Designing a nanobody against a bacterial cysteine hydrolase

The surface this nanobody covers is a patch of loops and helices on a cysteine hydrolase from Alphaproteobacteria. It presents several acidic side chains, a tyrosine followed by small residues, and a helix bearing an arginine and a proline.

Target sequence: MNNINAAPSAHDNTALKLLHETRSALLVVDMQVDFCSADGYVASLGLNPAPCRDIVPSLLEFIDGARSNEIPVLWVLANYDDALVPPTFLRRKREAGIDRDCCIPGTDGFEPYGVSPAEGEHQFIKHSYSAFTNPEFEKHLRSTNIETLVFAGVQTNVCIEATLRDAYNRGFHVVVAEDCVASHSPLLHESTLQNVRVLLGNVAPAIDIQSAWQKNIQTHKKEA

Starting nanobody: EVQVVESGGGLVQPGGSLRLSCAASGFTSGFKILSIGWYRQAPGNQHERVAIINENGRAFYPDSVKGRFTISRDNAKNTGYLQMNSLKSEDTAVYYCATEIIITPKEVLDYWGQGTQVTVSS

Computed backbone of the complex, before any changes:
């Protein structure tokens, strides 16, 4: 049994070893105008979207790195239409007095923000926090033999956390790219990362994850 | 220094047309324009966004101008355009261009122009 109170060292590369040994995919979650833009839904609630906006440059680099190393890039997009969200979601929205809709297809708010799917990259629409509420997502992971999910996007403590906990419980390895996830709440962001480090998987800088992907490709080519 | 400069405002009769331009300049290295938007403000009112175009070329408009206003962008010139047709007296306002730009690997910044007056009057 792993010691759940042990903190990794500053140079712990456990995620690098895992990524060398397993087939991984990069999962980009909810990088949409409504979550990240000053004119979007999150900002309209009086919350600060800037941390989510500010990961875009790092995330652009990280996605390019995944593509260059032939790592599948999978996209999760929210559609929180009142007709499609669970009754519990709708009840909480009403109790909070929220009139504005989030992430409606055909509006600016739904559109990808700063990063976009490339041709051939799979996209999964969700109507709640976890991507696993879309059953096609797990089907795709299984049919393509993906063993490890590398998480990027927003919000760390909401859709990222909900999805990574489902991934763990379904037997997927979890890696979080710590500089490519964000939340309007720095406290809740850090709380999620601490829980992942202790119980659920690995947290690493995007550059270290890219290094692991590069070594995997080079090792495979030499053996062939 | 990054600058955003509007042009093309003026006085026009109801039913007339104007074309506004929004030129962004002053970039020294690695940048990407995420969005170009047009906002307007009449005296005593809050800003209203009347058009936005994203990096993928998709444009969005409120009902108040849909069908009359068209936004476009020329990425090679770092310039956005707002074609305003069938103008009404209610369109009288100062029009501002705003851009959202990645500059250097670590910054996403907003740039606003100083505004251009559009007056629709018989």
């Amino acid at each position: 049994m792993n010691n759940i109170n042990a903190a990794p060292s500053a140079h712990d590369n456990t995620a690098l070893k895992l990524l060398h040994e397993t087939r991984s995919a990069l999962l980009v979650v909810d990088m949409q105008v409504d979550f990240c833009s000053a004119d979007g839904y999150v900002a309209s609630l009086g919350l600060n979207p800037a941390p989510c906006r500010d990961i875009v440059p790092s995330l652009l680099e990280f996605i390019d790195g995944a593509r260059s190393n032939e790592i599948p890039v999978l996209w999760v997009l929210a559609n929180y239409d009142d007709a499609l969200v669970p009754p519990t979601f709708l009840r909480r929205k009403r109790e909070a007095g929220i009139d504005r809709d989030c992430c409606i297809p055909g509006t600016d708010g739904f559109e990808p923000y700063g990063v976009s799917p490339a041709e051939g990259e799979h996209q999964f629409i969700k109507h709640s926090y976890s991507a696993f509420t879309n059953p096609e997502f797990e089907k795709h992971l299984r049919s393509t033999n993906i063993e490890t999910l590398v998480f990027a996007g927003v919000q760390t403590n909401v859709c990222i956390e909900a999805t990574l906990r489902d991934a763990y419980n379904r037997g997927f390895h979890v890696v979080v790219a710590e500089d490519c996830v964000a939340s309007h709440s720095p406290l809740l962001h850090e709380s999620t990362l601490q829980n992942v480090r202790v119980l659920l998987g690995n947290v690493a800088p995007a550059i270290d994850i890219q290094s692991a992907w590069q070594k995997n490709i080079q090792t495979h080519k030499k053996e062939a | 220094e990054v600058q955003v400069v509007e042009s093309g405002g003026g006085l026009v009769q109801p039913g007339g047309s104007l074309r506004l331009s929004c030129a962004a300049s002053g970039f020294t290295s690695g940048f990407k324009i995420l969005s170009i938007g047009w906002y307007r403000q009449a005296p005593g009112n809050q800003h209203e966004r009347v058009a936005i175009i994203n990096e993928n070329g998709r444009a969005f408009y409120p009902d108040s101008v849909k069908g009359r206003f068209t936004i476009s962008r020329d990425n090679a010139k770092n310039t956005g355009y707002l074609q305003m047709n069938s103008l009404k007296s209610e369109d009288t306002a100062v029009y501002y261009c705003a851009t959202e730009i990645i500059i250097t690997p670590k910054e996403v910044l907003d740039y606003w122009g100083q505004g251009t007056q559009v007056t629709v009057s018989s």

Every structure and outcome here comes from computed predictions of the interface, and none from measurement. Numbering runs sequentially along each chain, with no antibody scheme. Mutations are always in the binder, and each trial starts from the running best.

Q: Trial 1 is R58T/K106R. In CDR2, R58 lies against target E111 in a salt bridge; in CDR3, K106 grazes target P57. We need a binder at least as good as the running best. Is this variant predicted to clear that bar?

A: No, it falls far short, with no reliable placement on the target. The lost charge pair is a likely cause, though neither mutation is tested alone.

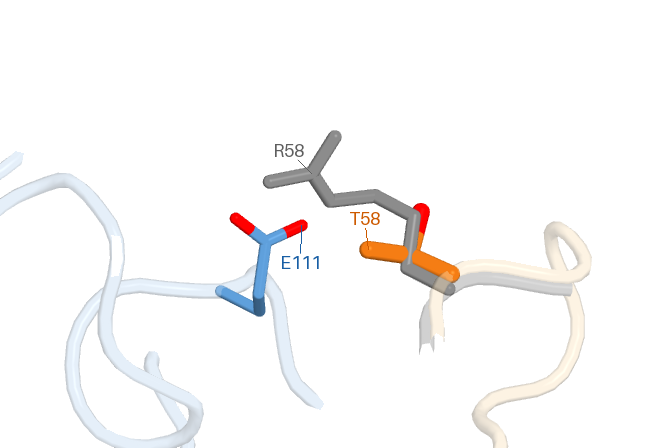
R58T beside target E111, with the old side chain gray, the new one orange and target residues blue. Dashes in these pictures mark polar contacts in a single prediction; the discussion ignores those that don't recur across predictions.

Q: Trial 2 is E107K, at a CDR3 residue that just brushes target P57. What is the predicted consequence for binding?

A: Improvement. E107K is carried forward. K107 still only brushes P57, and binder I102 loses its packing on target V56, so the contacts offer no explanation. A positive charge may simply suit this acidic surface.

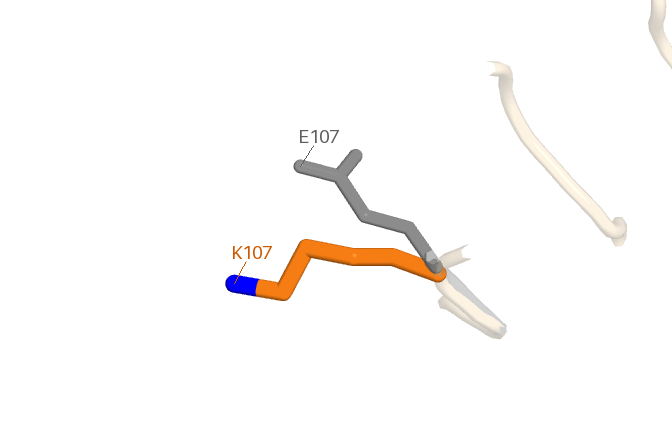
E107K, with no target residue close enough to draw.

Q: Trial 3 is L109S, in CDR3, where the leucine scarcely reaches target R53. Does it help or hurt predicted binding?

A: Neither, and the running best stays. Serine makes equally marginal contact, suggesting that leucine's bulk adds little here.

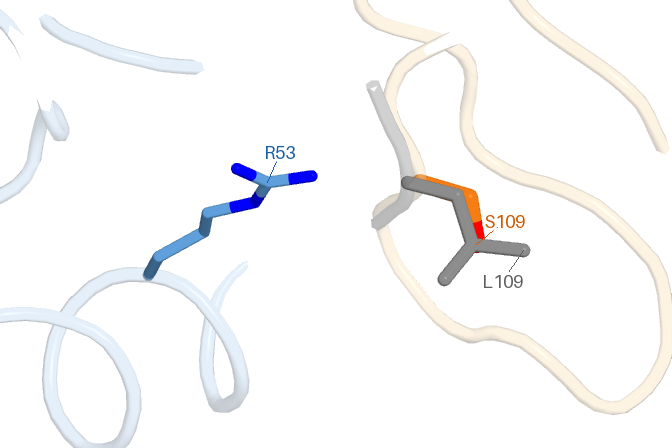
L109S beside target R53.

Q: Trial 4 is R58K/T104S. R58 pairs with target E111, while T104 in CDR3 has no steady partner. Does the prediction reach the running best?

A: Yes, it roughly matches it, without replacing it. K58 keeps both the packing and the salt bridge, so either long, positive side chain seems to serve.

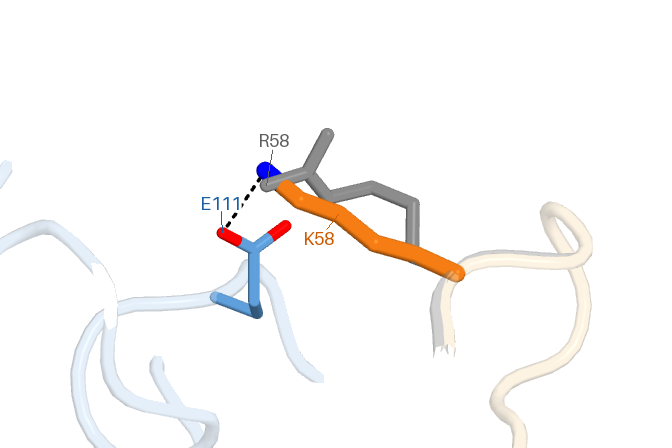
R58K beside target E111.

Q: Trial 5 is E55Y/E100T. E55 in CDR2 skims target G114, V115 and S116; E100 in CDR3 packs against and hydrogen-bonds to target Y113. What word describes the predicted effect?

A: Decline, and a large one. No convincing complex emerges. Threonine may be too short to replace glutamate's hydrogen bond, but the new tyrosine could also contribute.

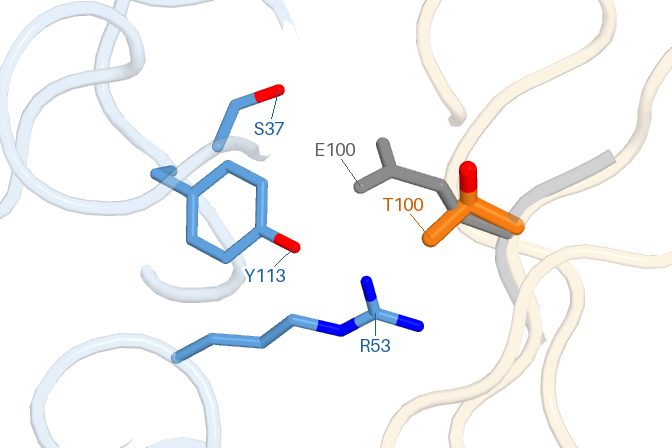
E100T overlaid on the earlier pose, with target S37, R53 and Y113.

Q: Trial 6 is F60R. This CDR2 ring rests on target T107, D108 and E111. Is the mutation predicted to help or hurt?

A: It hurts badly, leaving the binding mode uncertain. Despite the nearby acids, a positive charge apparently cannot substitute for a flat ring lying against the loop.

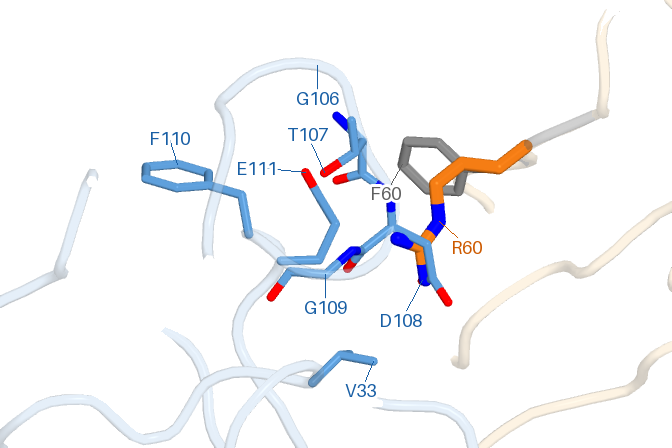
F60R overlaid on the earlier pose, with target residues including T107, D108 and E111.

Q: Trial 7 is K107M/L109W, at residues in glancing contact with target P57 and R53, respectively. Is predicted binding at least as good as the running best's?

A: No, it falls far below, and the model cannot settle on a placement. Such light contacts explain little; the lost charge or tryptophan's bulk might be responsible.

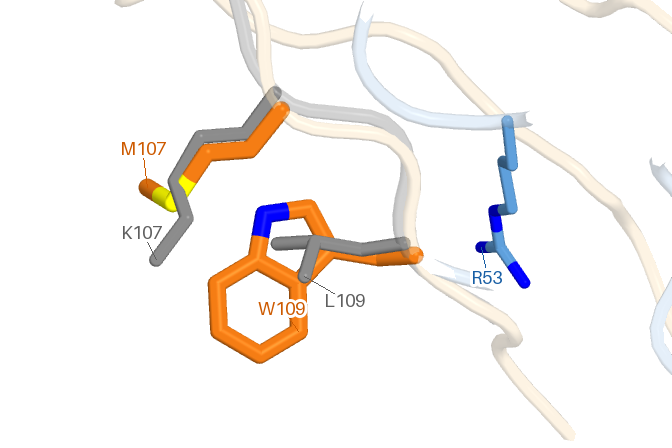
K107M/L109W overlaid on the earlier pose, with target R53.

Q: Trial 8 is F60N/K107I. F60 covers target T107, D108 and E111, and K107 grazes target P57. What happens to predicted binding?

A: Decline. The drop is steep, with no dependable pose. Asparagine probably cannot cover what the ring does, although losing the lysine may matter too.

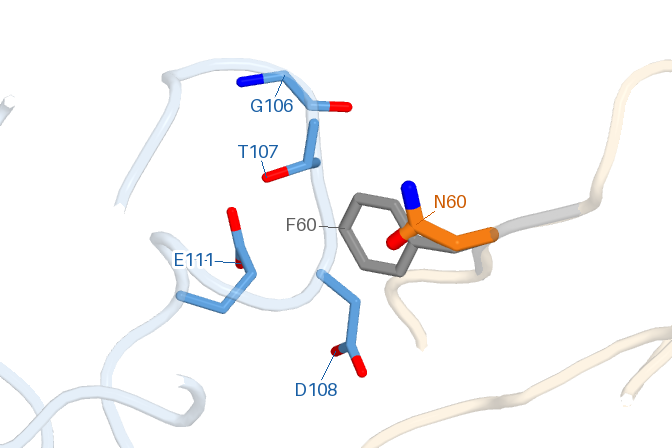
F60N overlaid on the earlier pose, with target G106, T107, D108 and E111.

Q: Trial 9 is N54L/R58H, both in CDR2. N54 lightly touches target E111, the salt-bridge partner of R58. Does the pair help or hurt in the prediction?

A: It hurts greatly. Both new residues pack against E111, H58 hydrogen-bonds to it, and binder N56 shifts its hydrogen bond there from target S116. Yet the salt bridge is gone. Histidine is mostly neutral, so a need for charge at position 58 would fit this and the threonine and lysine results, though L54 may share the blame.

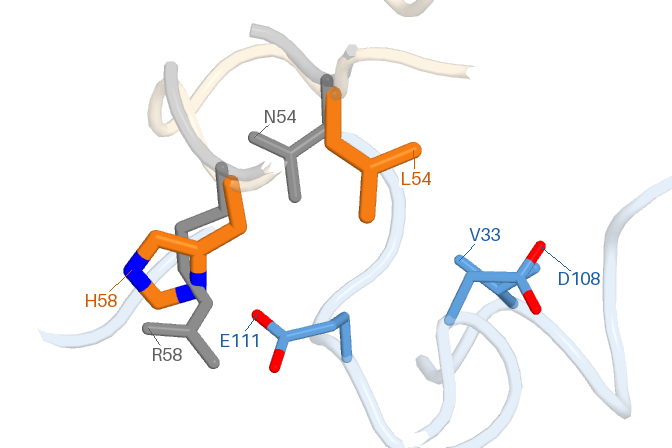
N54L/R58H with target V33, D108 and E111.

Q: Trial 10 is S35R/E55F. S35 in CDR1 has no steady contact, and E55 skims target G114, V115 and S116. Is this variant expected to clear the bar set by the running best?

A: Yes, and it surpasses it, so both mutations are kept. R35 packs against target V33 and Y113 and forms a salt bridge with target D108, while F55 lies on G114, V115 and S116. In the binder framework, Y39 and R49 gain packing on target D39, and R49 on D108 too; binder N56 loses its bond to S116. Arginine plausibly spans a gap that serine cannot, while the ring suits a stretch of small residues.

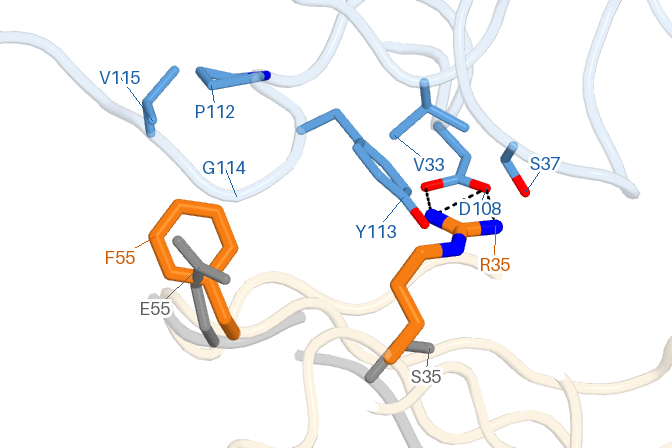
S35R/E55F with target residues including V33, D108, Y113, G114 and V115.

Q: Trial 11 is N54F/V108I. N54 now hydrogen-bonds to target D108. Binder V108, in CDR3, rests on target R53 and bonds through its backbone to target R53 and D54. Which word sums up the predicted change?

A: Decline, by a wide margin. F54 packs against target V33, D108 and E111, and I108 against target R53, V56 and P57, but the old hydrogen bonds disappear. Binder R35 loses V33 and its D108 salt bridge while gaining a bond to target S37, and binder L34 moves from target Y113 to G114. The added bulk seems to displace useful polar contacts.

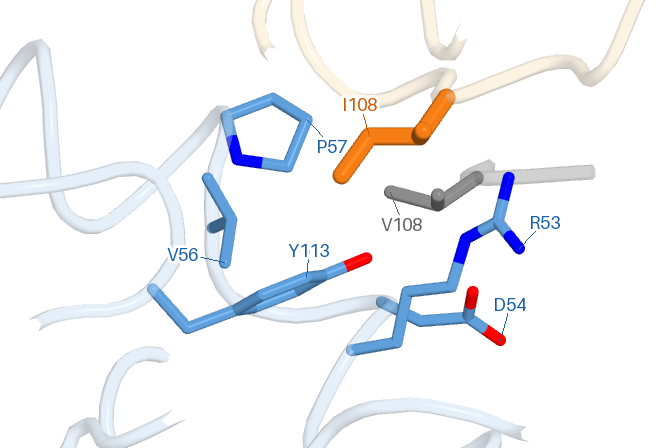
V108I with target R53, D54, V56, P57 and Y113.

Q: Trial 12 is F31M/T104S, in CDR1 and CDR3. Neither residue touches the target consistently. Does the pair help or hurt predicted binding?

A: It helps, and becomes the running best. M31 has no steady contact and S104 merely grazes target P57, so the contacts leave the gain unexplained.

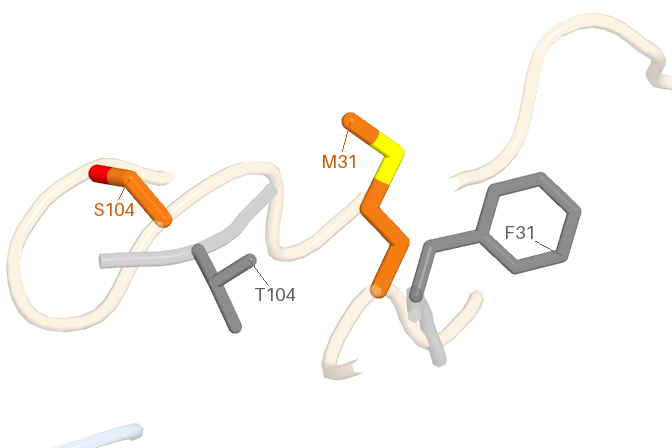
F31M/T104S, with no target residue close enough to draw.

Q: Trial 13 is E100K. E100 now hydrogen-bonds to target S37 and Y113 and leans on that tyrosine. Does the prediction measure up to the running best?

A: No, it falls far short, with no trustworthy pose. Lysine cannot accept hydrogen bonds as glutamate does, and nearby target R53 may repel it.

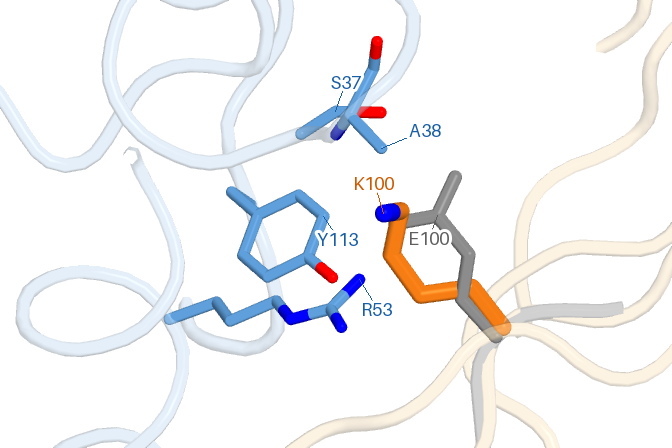
E100K overlaid on the earlier pose, with target S37, A38, R53 and Y113.

Q: Trial 14 is F60Y/E100F. F60 sits on target T107, D108 and E111; E100 bonds to target S37 and Y113. What is the predicted consequence?

A: Decline. It is severe, and no placement is convincing. Losing glutamate's bonds would fit the other results at position 100, though tyrosine's added hydroxyl may also interfere.

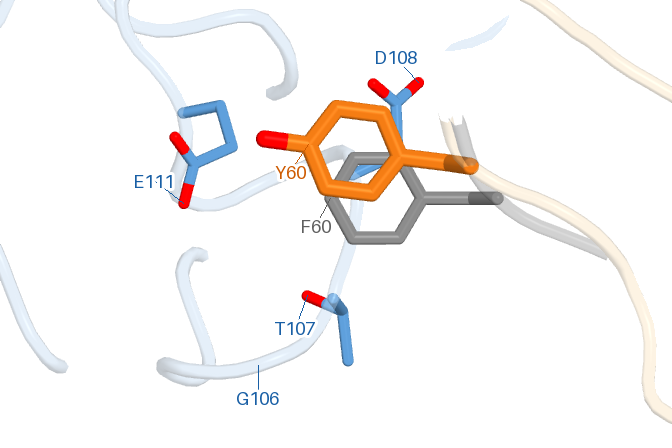
F60Y with target G106, T107, D108 and E111.

Q: Trial 15 is F55E, restoring the starting residue where the ring now spans target P112 through S116. Is that expected to help or hurt?

A: It hurts. E55 makes a hydrogen bond to the backbone of target G114 but gives up the packing. Binder R35 loses a salt bridge to target D39, while binder V108 gains contact with target P57. This single mutation shows that phenylalanine contributes in the model, probably through its broad cover of the loop.

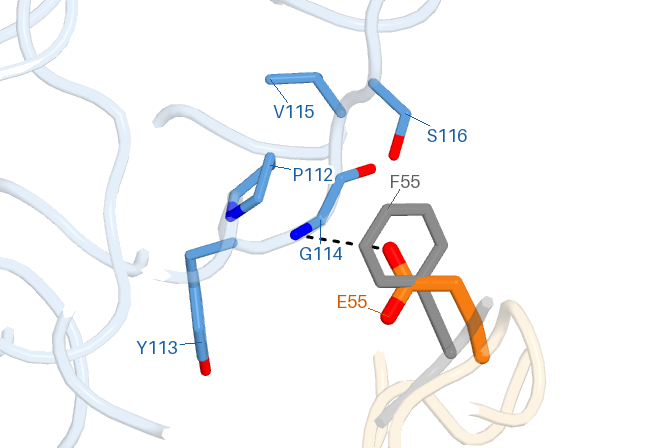
F55E with target P112 through S116.

Q: Trial 16 is L34R/F60Y. L34 in CDR1 leans on target Y113, and F60 on target T107, D108 and E111. Is this variant predicted to at least equal the running best?

A: No, it is far worse, and its position on the target is unresolved. Arginine may fit poorly at a hydrophobic contact near target R53, but F60Y is never tried alone and could equally be responsible.

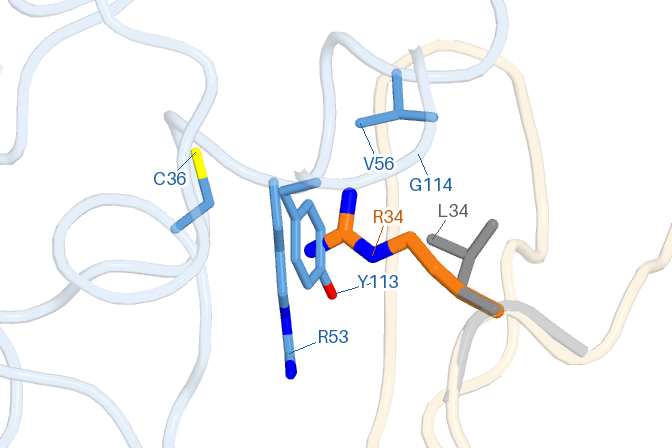
L34R overlaid on the earlier pose, with target residues including R53, V56 and Y113.

The best design overall comes from trial 12. It carries F31M/S35R/E55F/T104S/E107K, and its confidently predicted interface ranks far above the start.

Final nanobody: EVQVVESGGGLVQPGGSLRLSCAASGFTSGMKILRIGWYRQAPGNQHERVAIINFNGRAFYPDSVKGRFTISRDNAKNTGYLQMNSLKSEDTAVYYCATEIIISPKKVLDYWGQGTQVTVSS

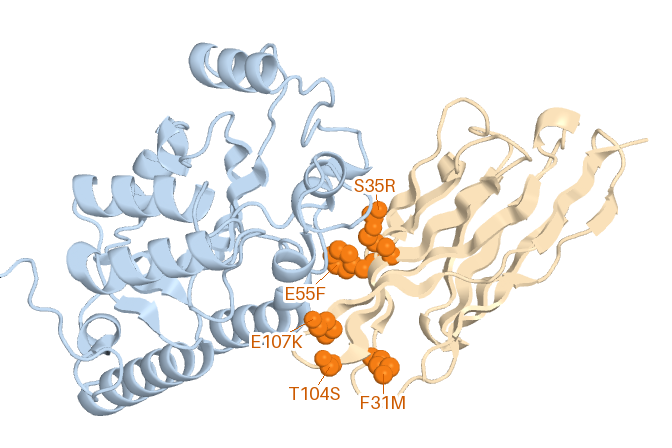
The final complex, with the target pale blue, the binder pale orange and side chains that differ from the start as orange spheres.

On this target, the predictions favor positive binder side chains facing the acids: R35 and R49 at target D39 and D108, arginine or lysine at position 58 for target E111, and K107, which reaches target D54 in the final model. They favor phenylalanines at binder positions 55 and 60 to cover the loops, with L34 against target Y113. The preferred design also keeps its polar partners: E100 for target S37 and Y113, N54 for target D108, D110 for target R53, and the V108 backbone for target R53 and D54.

The predictions disfavor lysine at binder position 100, arginine at 60 and glutamate at 55. Less certainly, since the evidence comes from paired mutations, they discourage a neutral residue at 58 and bulky hydrophobic ones at 54.